# Nanobody side chains at a basic surface of Slr7025

The site on Slr7025, a protein from Synechocystis, is crowded with arginine and lysine. These side chains pair a positive tip with a long, partly nonpolar stem, so a binder must settle, position by position, whether to meet them with charge, hydrogen bonds or hydrocarbon. All structures and binding effects described here are computed predictions rather than measurements.

Target sequence: MNITFKFNFMSYKHYFSPKHKPEITQAITITEPAIIFRLNKTYSTNLSQQEIYDITRSDWILGHRREKAEYGFAAFKGVVLQVYRIDRWDFSGKVTDVGRQRWFFEGKVATEMQDYINGNISHYFKKGDRSPTKYLNC

Starting nanobody sequence: QVQLVESGGGLVQSGDSLRLSCTASGRITRNFEMGWYRQAPGKRRELVADITYDGSTIYADSVKGRFTISRDNTKDTVYLQMNSLKPEDTAVYYCNAFHTDTGDDYWGKGTQVTVSS

Structure prediction before any mutation:
């Protein structure tokens, strides 16, 4: 599927740094029932594919709405790293002091969803959204 | 910013029914899940029932078939219909509102349900 790219030029001479490269990624529209997991605190570029899966799937404080999601999107700084098909959620056995349960999913890389990788999903988040998770289409 | 007020608790006999209500005094948006938890003396607070904005439900195994959760989004109110009550259902019942996008969690002060044999 062709993705229409939209981007703003950055002033190259004002923002270029050897430590930072400007990245222009295409904004995407996710149409499937999904949860985006923002991995801004746990992801680094040295993680293996298995390690990315491990930090995407567990552990989350989630309500019953989790059961409506079919896909889990791993994202870092607004960019999709990988998409997983969520096969089931399991209770981790951990609860907060007020009884809220923590959950993890079992799943696998969603081979049908790979066109979403490297897409920009920043537009789904608003100023003040502090949760690392966001539900879409469910 | 959301206050939850439970009502409908009381003392009943085994086999009786009760209906709990919980009304929010703040705006409950479509991103809130509403639910009921309970805590018996000396036990952890446990989930009883949960309902999403669009009406999907989940129940603890111990109450399936006896309890029904429902929600009136126009009144910001959640209900728990409790049928065939057992002494084991004796607990303080807490209303909960959970904002699924922010993780904000709001609790009522609880209402006592006591089921005598």
């Amino acid at each position: 599927m062709n993705i229409t790219f939209k981007f703003n030029f950055m002033s190259y001479k004002h923002y270029f740094s050897p430590k930072h490269k400007p990245e222009i990624t295409q904004a995407i529209t996710i149409t499937e029932p999904a949860i985006i997991f923002r991995l801004n605190k746990t992801y680094s570029t040295n993680l293996s594919q298995q390690e990315i899966y491990d930090i995407t799937r567990s552990d989350w404080i989630l309500g019953h709405r989790r059961e409506k999601a079919e896909y889990g999107f791993a994202a870092f700084k607004g960019v999709v790293l990988q998409v997983y098909r969520i096969d089931r959620w399991d209770f981790s056995g951990k609860v907060t002091d007020v009884g809220r349960q923590r959950w993890f999913f079992e799943g696998k890389v969603a081979t049908e969803m790979q066109d979403y990788i490297n897409g920009n999903i920043s537009h789904y988040f608003k100023k003040g959204d502090r949760s690392p998770t966001k539900y879409l289409n469910c | 910013q959301v206050q939850l007020v439970e009502s409908g608790g009381g003392l009943v006999q085994s086999g009786d029914s009760l209906r709990l209500s919980c009304t929010a005094s703040g705006r409950i948006t479509r991103n809130f899940e509403m639910g009921w938890y309970r805590q018996a003396p000396g036990k952890r607070r446990e989930l009883v029932a949960d309902i999403t904005y669009d009406g999907s439900t989940i129940y603890a195994d111990s109450v399936k078939g006896r309890f029904t959760i429902s929600r009136d989004n126009t009144k910001d109110t959640v209900y728990l219909q409790m049928n065939s009550l057992k002494p084991e259902d004796t607990a303080v019942y807490y209303c909960n509102a959970f904002h699924t996008d922010t993780g904000d969690d709001y609790w009522g002060k609880g209402t006592q349900v006591t089921v005598s044999s």

Numbering is sequential along each chain and follows no antibody scheme. Every edit is made in the nanobody and compared with the reference, the best design up to that point.

## CDR3 and CDR2 at the target's helical segment

Trial 1 changes T to I at position 100, in CDR3, and predicted affinity rises. Threonine hydrogen-bonds to target R65 and rests against R65 and Y135. Isoleucine gives up that bond but keeps both packing contacts, probably suiting the arginine stem and aromatic ring better.

Other contacts shift too, so the gain may not be purely local. Binder R45, D101 and D104 gain contacts with target V98, S131 and R130, respectively, while binder N31 and E33 lose hydrogen bonds to target R65 and H64. This variant becomes the reference.

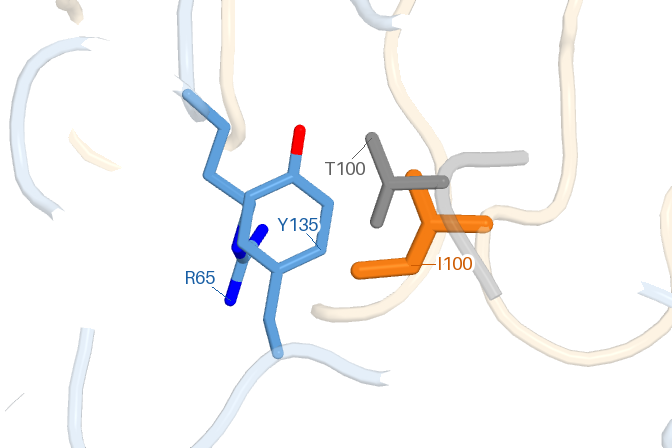
T to I at position 100 beside target R65 and Y135, with the old side chain gray, the new one orange and target residues blue. In every panel, a dashed line is a polar contact in that particular model; the text goes by what most predictions agree on, which may be fewer bonds.

Trial 2, I to E at position 58 in CDR2, is predicted to bind better. Both side chains lie against target H64, but glutamate adds a salt bridge to target R66, the likely source of the gain. E58 is carried forward.

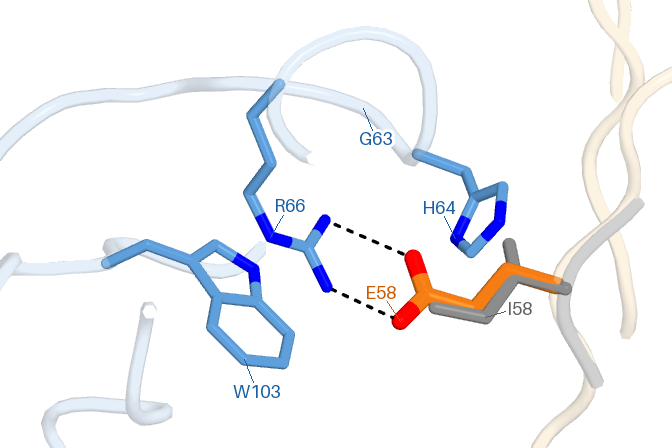
I to E at position 58, with target G63, H64, R66 and W103.

## Binder positions 101, 33 and 56

Trial 3 replaces D with Y at position 101, in CDR3, and predicted affinity falls sharply. Aspartate lies against target K134 and forms a salt bridge with it, while its backbone hydrogen-bonds to the backbones of target R130 and S131. The tyrosine variant cannot be placed reliably on the target. Lost charge or added bulk could be responsible, and D101 stays.

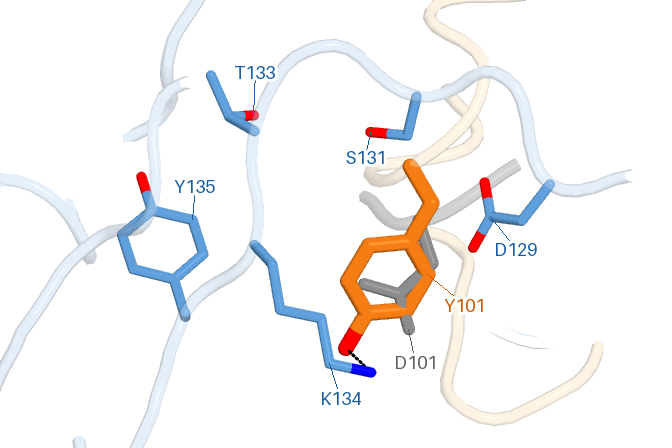
D to Y at position 101, with target D129, S131, T133, K134 and Y135.

In trial 4, E to L at position 33 in CDR1 is predicted to be very harmful. Glutamate only grazes target G63 and R65 in the reference, yet leucine leaves the binding arrangement uncertain. Such light contacts do not explain so large an effect.

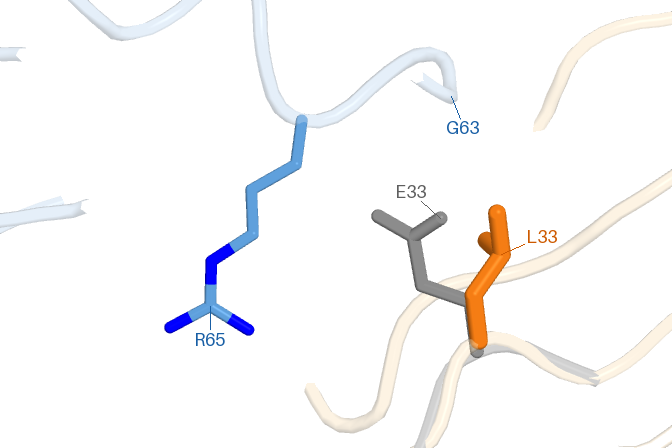
E to L at position 33, overlaid on the earlier design's pose, with target G63 and R65.

Trial 5, S to D at position 56 in CDR2, is superior by the score. A hydrogen bond from serine to target K68 becomes a salt bridge, and aspartate also settles against target H64. Meanwhile, binder D54 loses its own bridge to K68 and binder E58 its contact with H64. Position 56 thus takes over both roles, perhaps from a better angle. The reference now carries D56, E58 and I100.

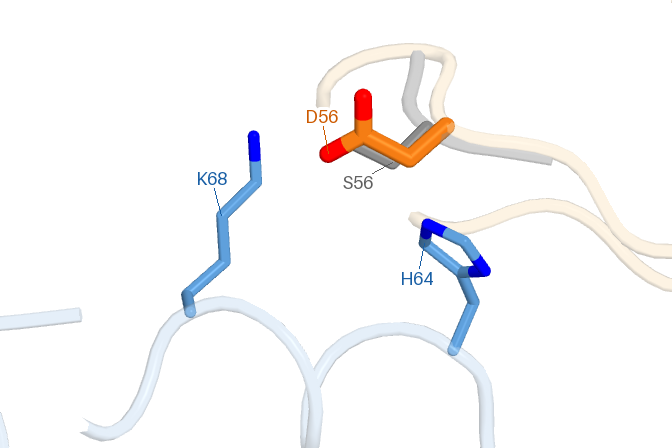
S to D at position 56, with target H64 and K68.

## CDR3 from position 99 to 101

Trial 6 applies D to Y at position 101 to the updated reference, and the variant is predicted to bind much worse. Aspartate's bridge to target K134 and its backbone bonds again give way to an unresolved complex. The change in CDR2 evidently does not make this edit tolerable.

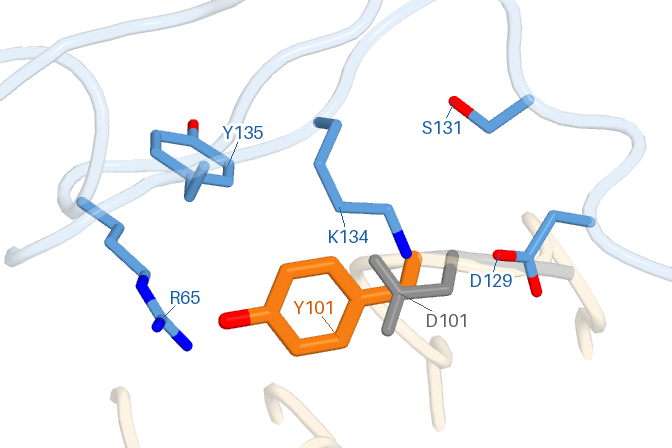
D to Y at position 101, overlaid on the earlier design's pose, with target R65, D129, S131, K134 and Y135.

With I to E at position 100, in trial 7, predicted affinity drops steeply. Glutamate keeps the packing against target R65 and Y135 and even forms a salt bridge to R65, but isoleucine's backbone hydrogen bond to target S131 is lost. Binder E33 regains contacts with target G63 and H64, while binder T57 loses its backbone bond to H64 and binder D101 its packing against target K134. The new ion pair apparently cannot repay these losses and the cost of partly burying a carboxylate.

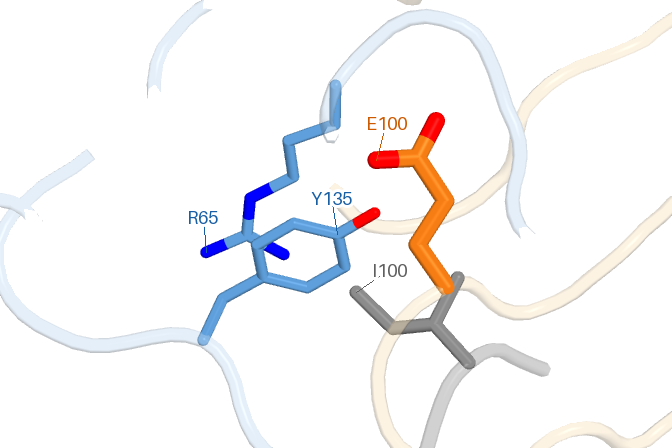
I to E at position 100, with target R65 and Y135.

Trial 8, H to N at position 99, is predicted to be harmless but brings no gain. Neither residue keeps a consistent contact with the target, which fits the neutral result. H99 is retained.

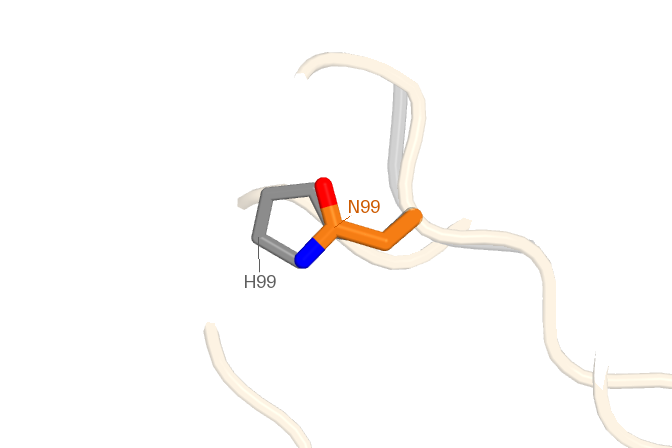
H to N at position 99, with no target residue close enough to be drawn.

Trial 9 changes I to S at position 100 and is far inferior by the score. Serine hydrogen-bonds to target R65 and still touches Y135, but loses the packing against R65 and the backbone bond to S131. Binder N31 and E33 recover their earlier hydrogen bonds, while T57 and D101 lose backbone bonds to target H64 and R130. Isoleucine outperforms threonine, glutamate and serine, which suggests that nonpolar bulk matters more here than a polar link to R65.

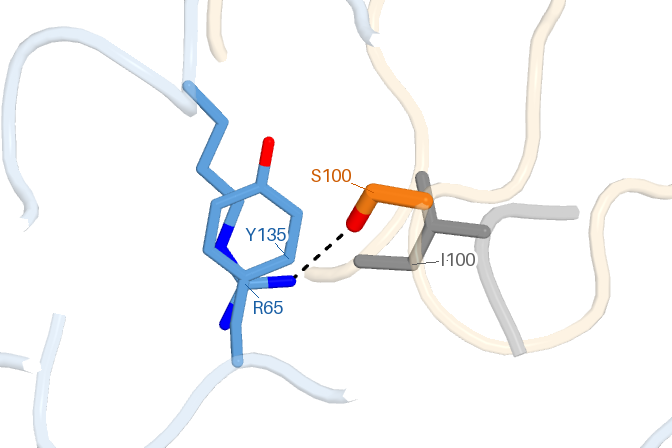
I to S at position 100, with target R65 and Y135.

## CDR1 and CDR2 around target H64

Trial 10 makes the E to L edit at position 33 in the current reference, and predicted affinity falls a long way. As before, glutamate merely brushes target G63 and R65, and the leucine variant has no dependable placement. The contacts still offer no explanation.

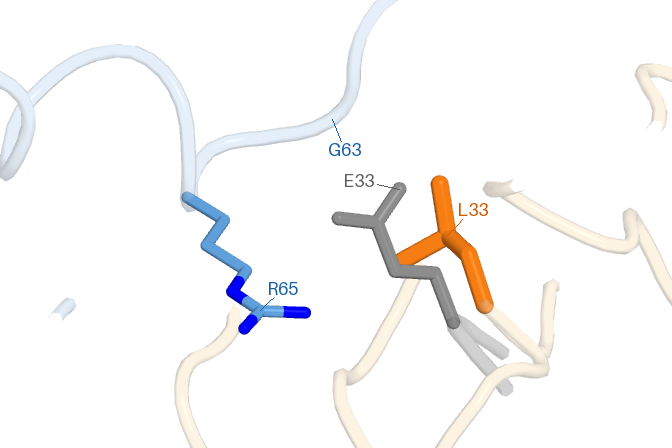
E to L at position 33, with target G63 and R65.

Trial 11, T to V at position 57 in CDR2, leaves predicted affinity about unchanged. Both residues hydrogen-bond to target H64 through the backbone, so the threonine hydroxyl seems dispensable. The reference keeps T57.

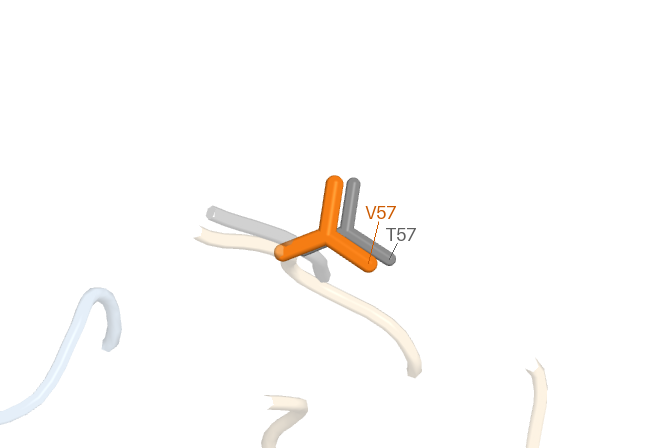
T to V at position 57, with no target residue close enough to be drawn.

In trial 12, E to F at position 58 is predicted to bind worse. Glutamate bridges to target R66 and, in this reference, lies against target W103. Phenylalanine trades both for contact with target H64. Like isoleucine, it offers packing without charge, supporting the inference that the salt bridge is what counts.

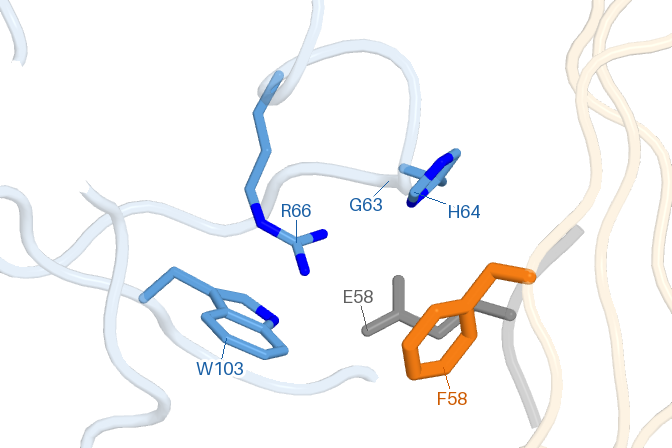
E to F at position 58, with target G63, H64, R66 and W103.

## The CDR3 tip and CDR1

Trial 13, D to A at position 101, is predicted to be highly harmful. The carboxylate that pairs with target K134 is removed, and no trustworthy complex emerges. Since small alanine and large tyrosine both fare badly, bulk alone is an unlikely cause. Aspartate's charge, or its shaping of the loop, probably outweighs any repulsion from nearby target D129.

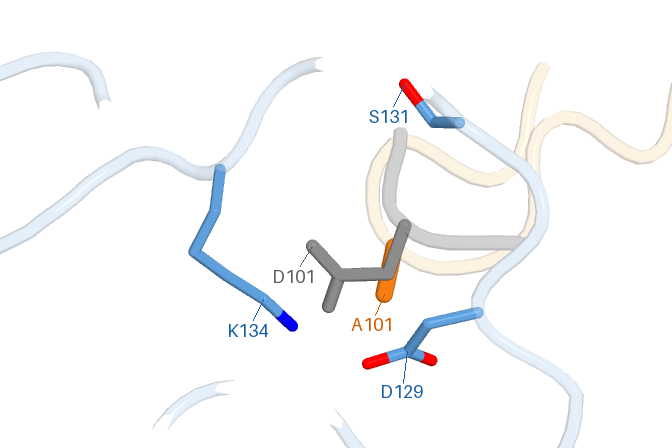
D to A at position 101, overlaid on the earlier design's pose, with target D129, S131 and K134.

Trial 14 changes E to Q at position 33, and the variant is predicted to bind far worse. Glutamine preserves the shape of glutamate, yet its placement is as uncertain as with leucine. The faint contacts with target G63 and R65 do not account for this. Both replacements are neutral, so longer-range attraction to the basic surface may matter.

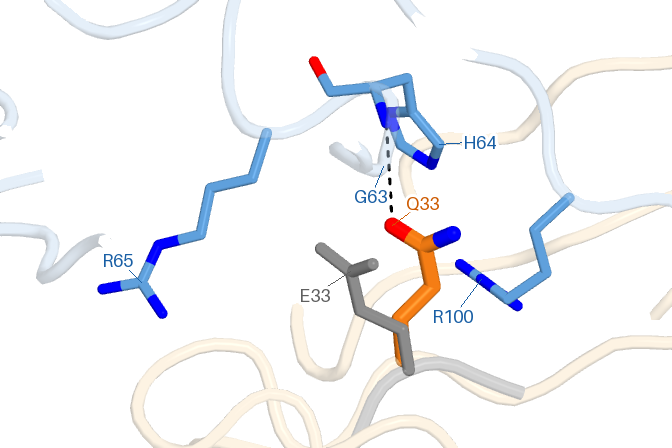
E to Q at position 33, with target G63, H64, R65 and R100.

Trial 15, T to Y at position 102 in CDR3, is greatly inferior by the score. Threonine skims the target loop from G128 to S131, and with tyrosine the complex is not modelled convincingly. The ring may crowd that loop, although one substitution cannot establish this.

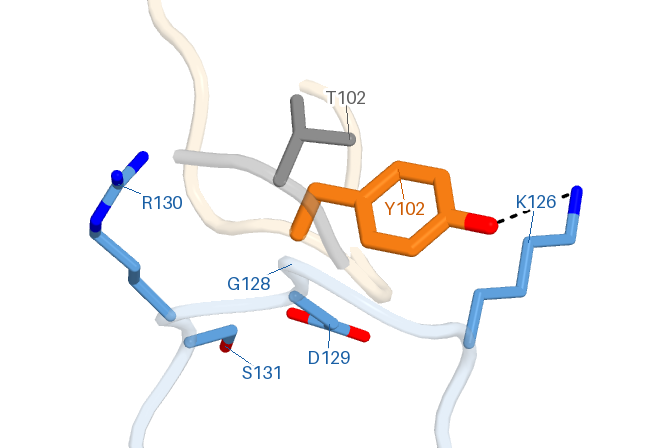
T to Y at position 102, with target K126, G128, D129, R130 and S131.

## The assembled interface

The best design is that of trial 5, combining T to I at position 100, I to E at position 58 and S to D at position 56. It is predicted to bind far better than the starting nanobody, and its interface is modelled with confidence.

Final nanobody sequence: QVQLVESGGGLVQSGDSLRLSCTASGRITRNFEMGWYRQAPGKRRELVADITYDGDTEYADSVKGRFTISRDNTKDTVYLQMNSLKPEDTAVYYCNAFHIDTGDDYWGKGTQVTVSS

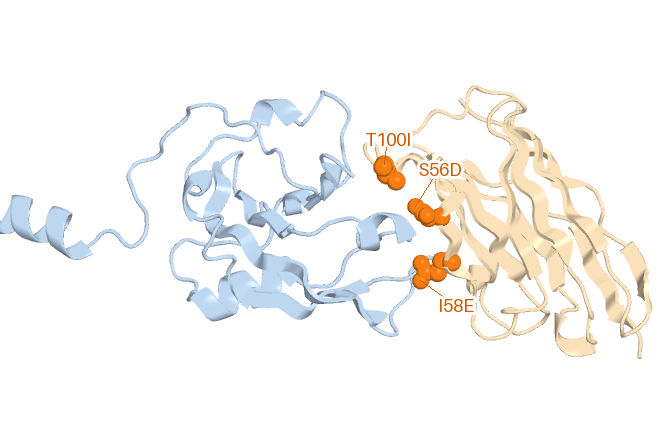
The whole final complex, with the target pale blue, the binder pale orange and side chains that differ from the start as orange spheres.

The predictions favor acidic binder residues at specific sites: D56 facing target K68, E58 facing target R66 and D101 facing target K134. They also favor keeping binder E33, despite its sparse contacts. Binder position 100 instead calls for a nonpolar side chain such as isoleucine, set against target R65 and Y135.

Binder Y37, N96, F98 and D105 surround target R100, and binder R45 and W107 meet target V98, although none of these positions is varied here. Binder positions 57 and 99 tolerate the conservative edits tried. The predictions argue against removing the charge at binder positions 33, 58 or 101, placing a polar or acidic residue at 100, or introducing a bulky ring at 102.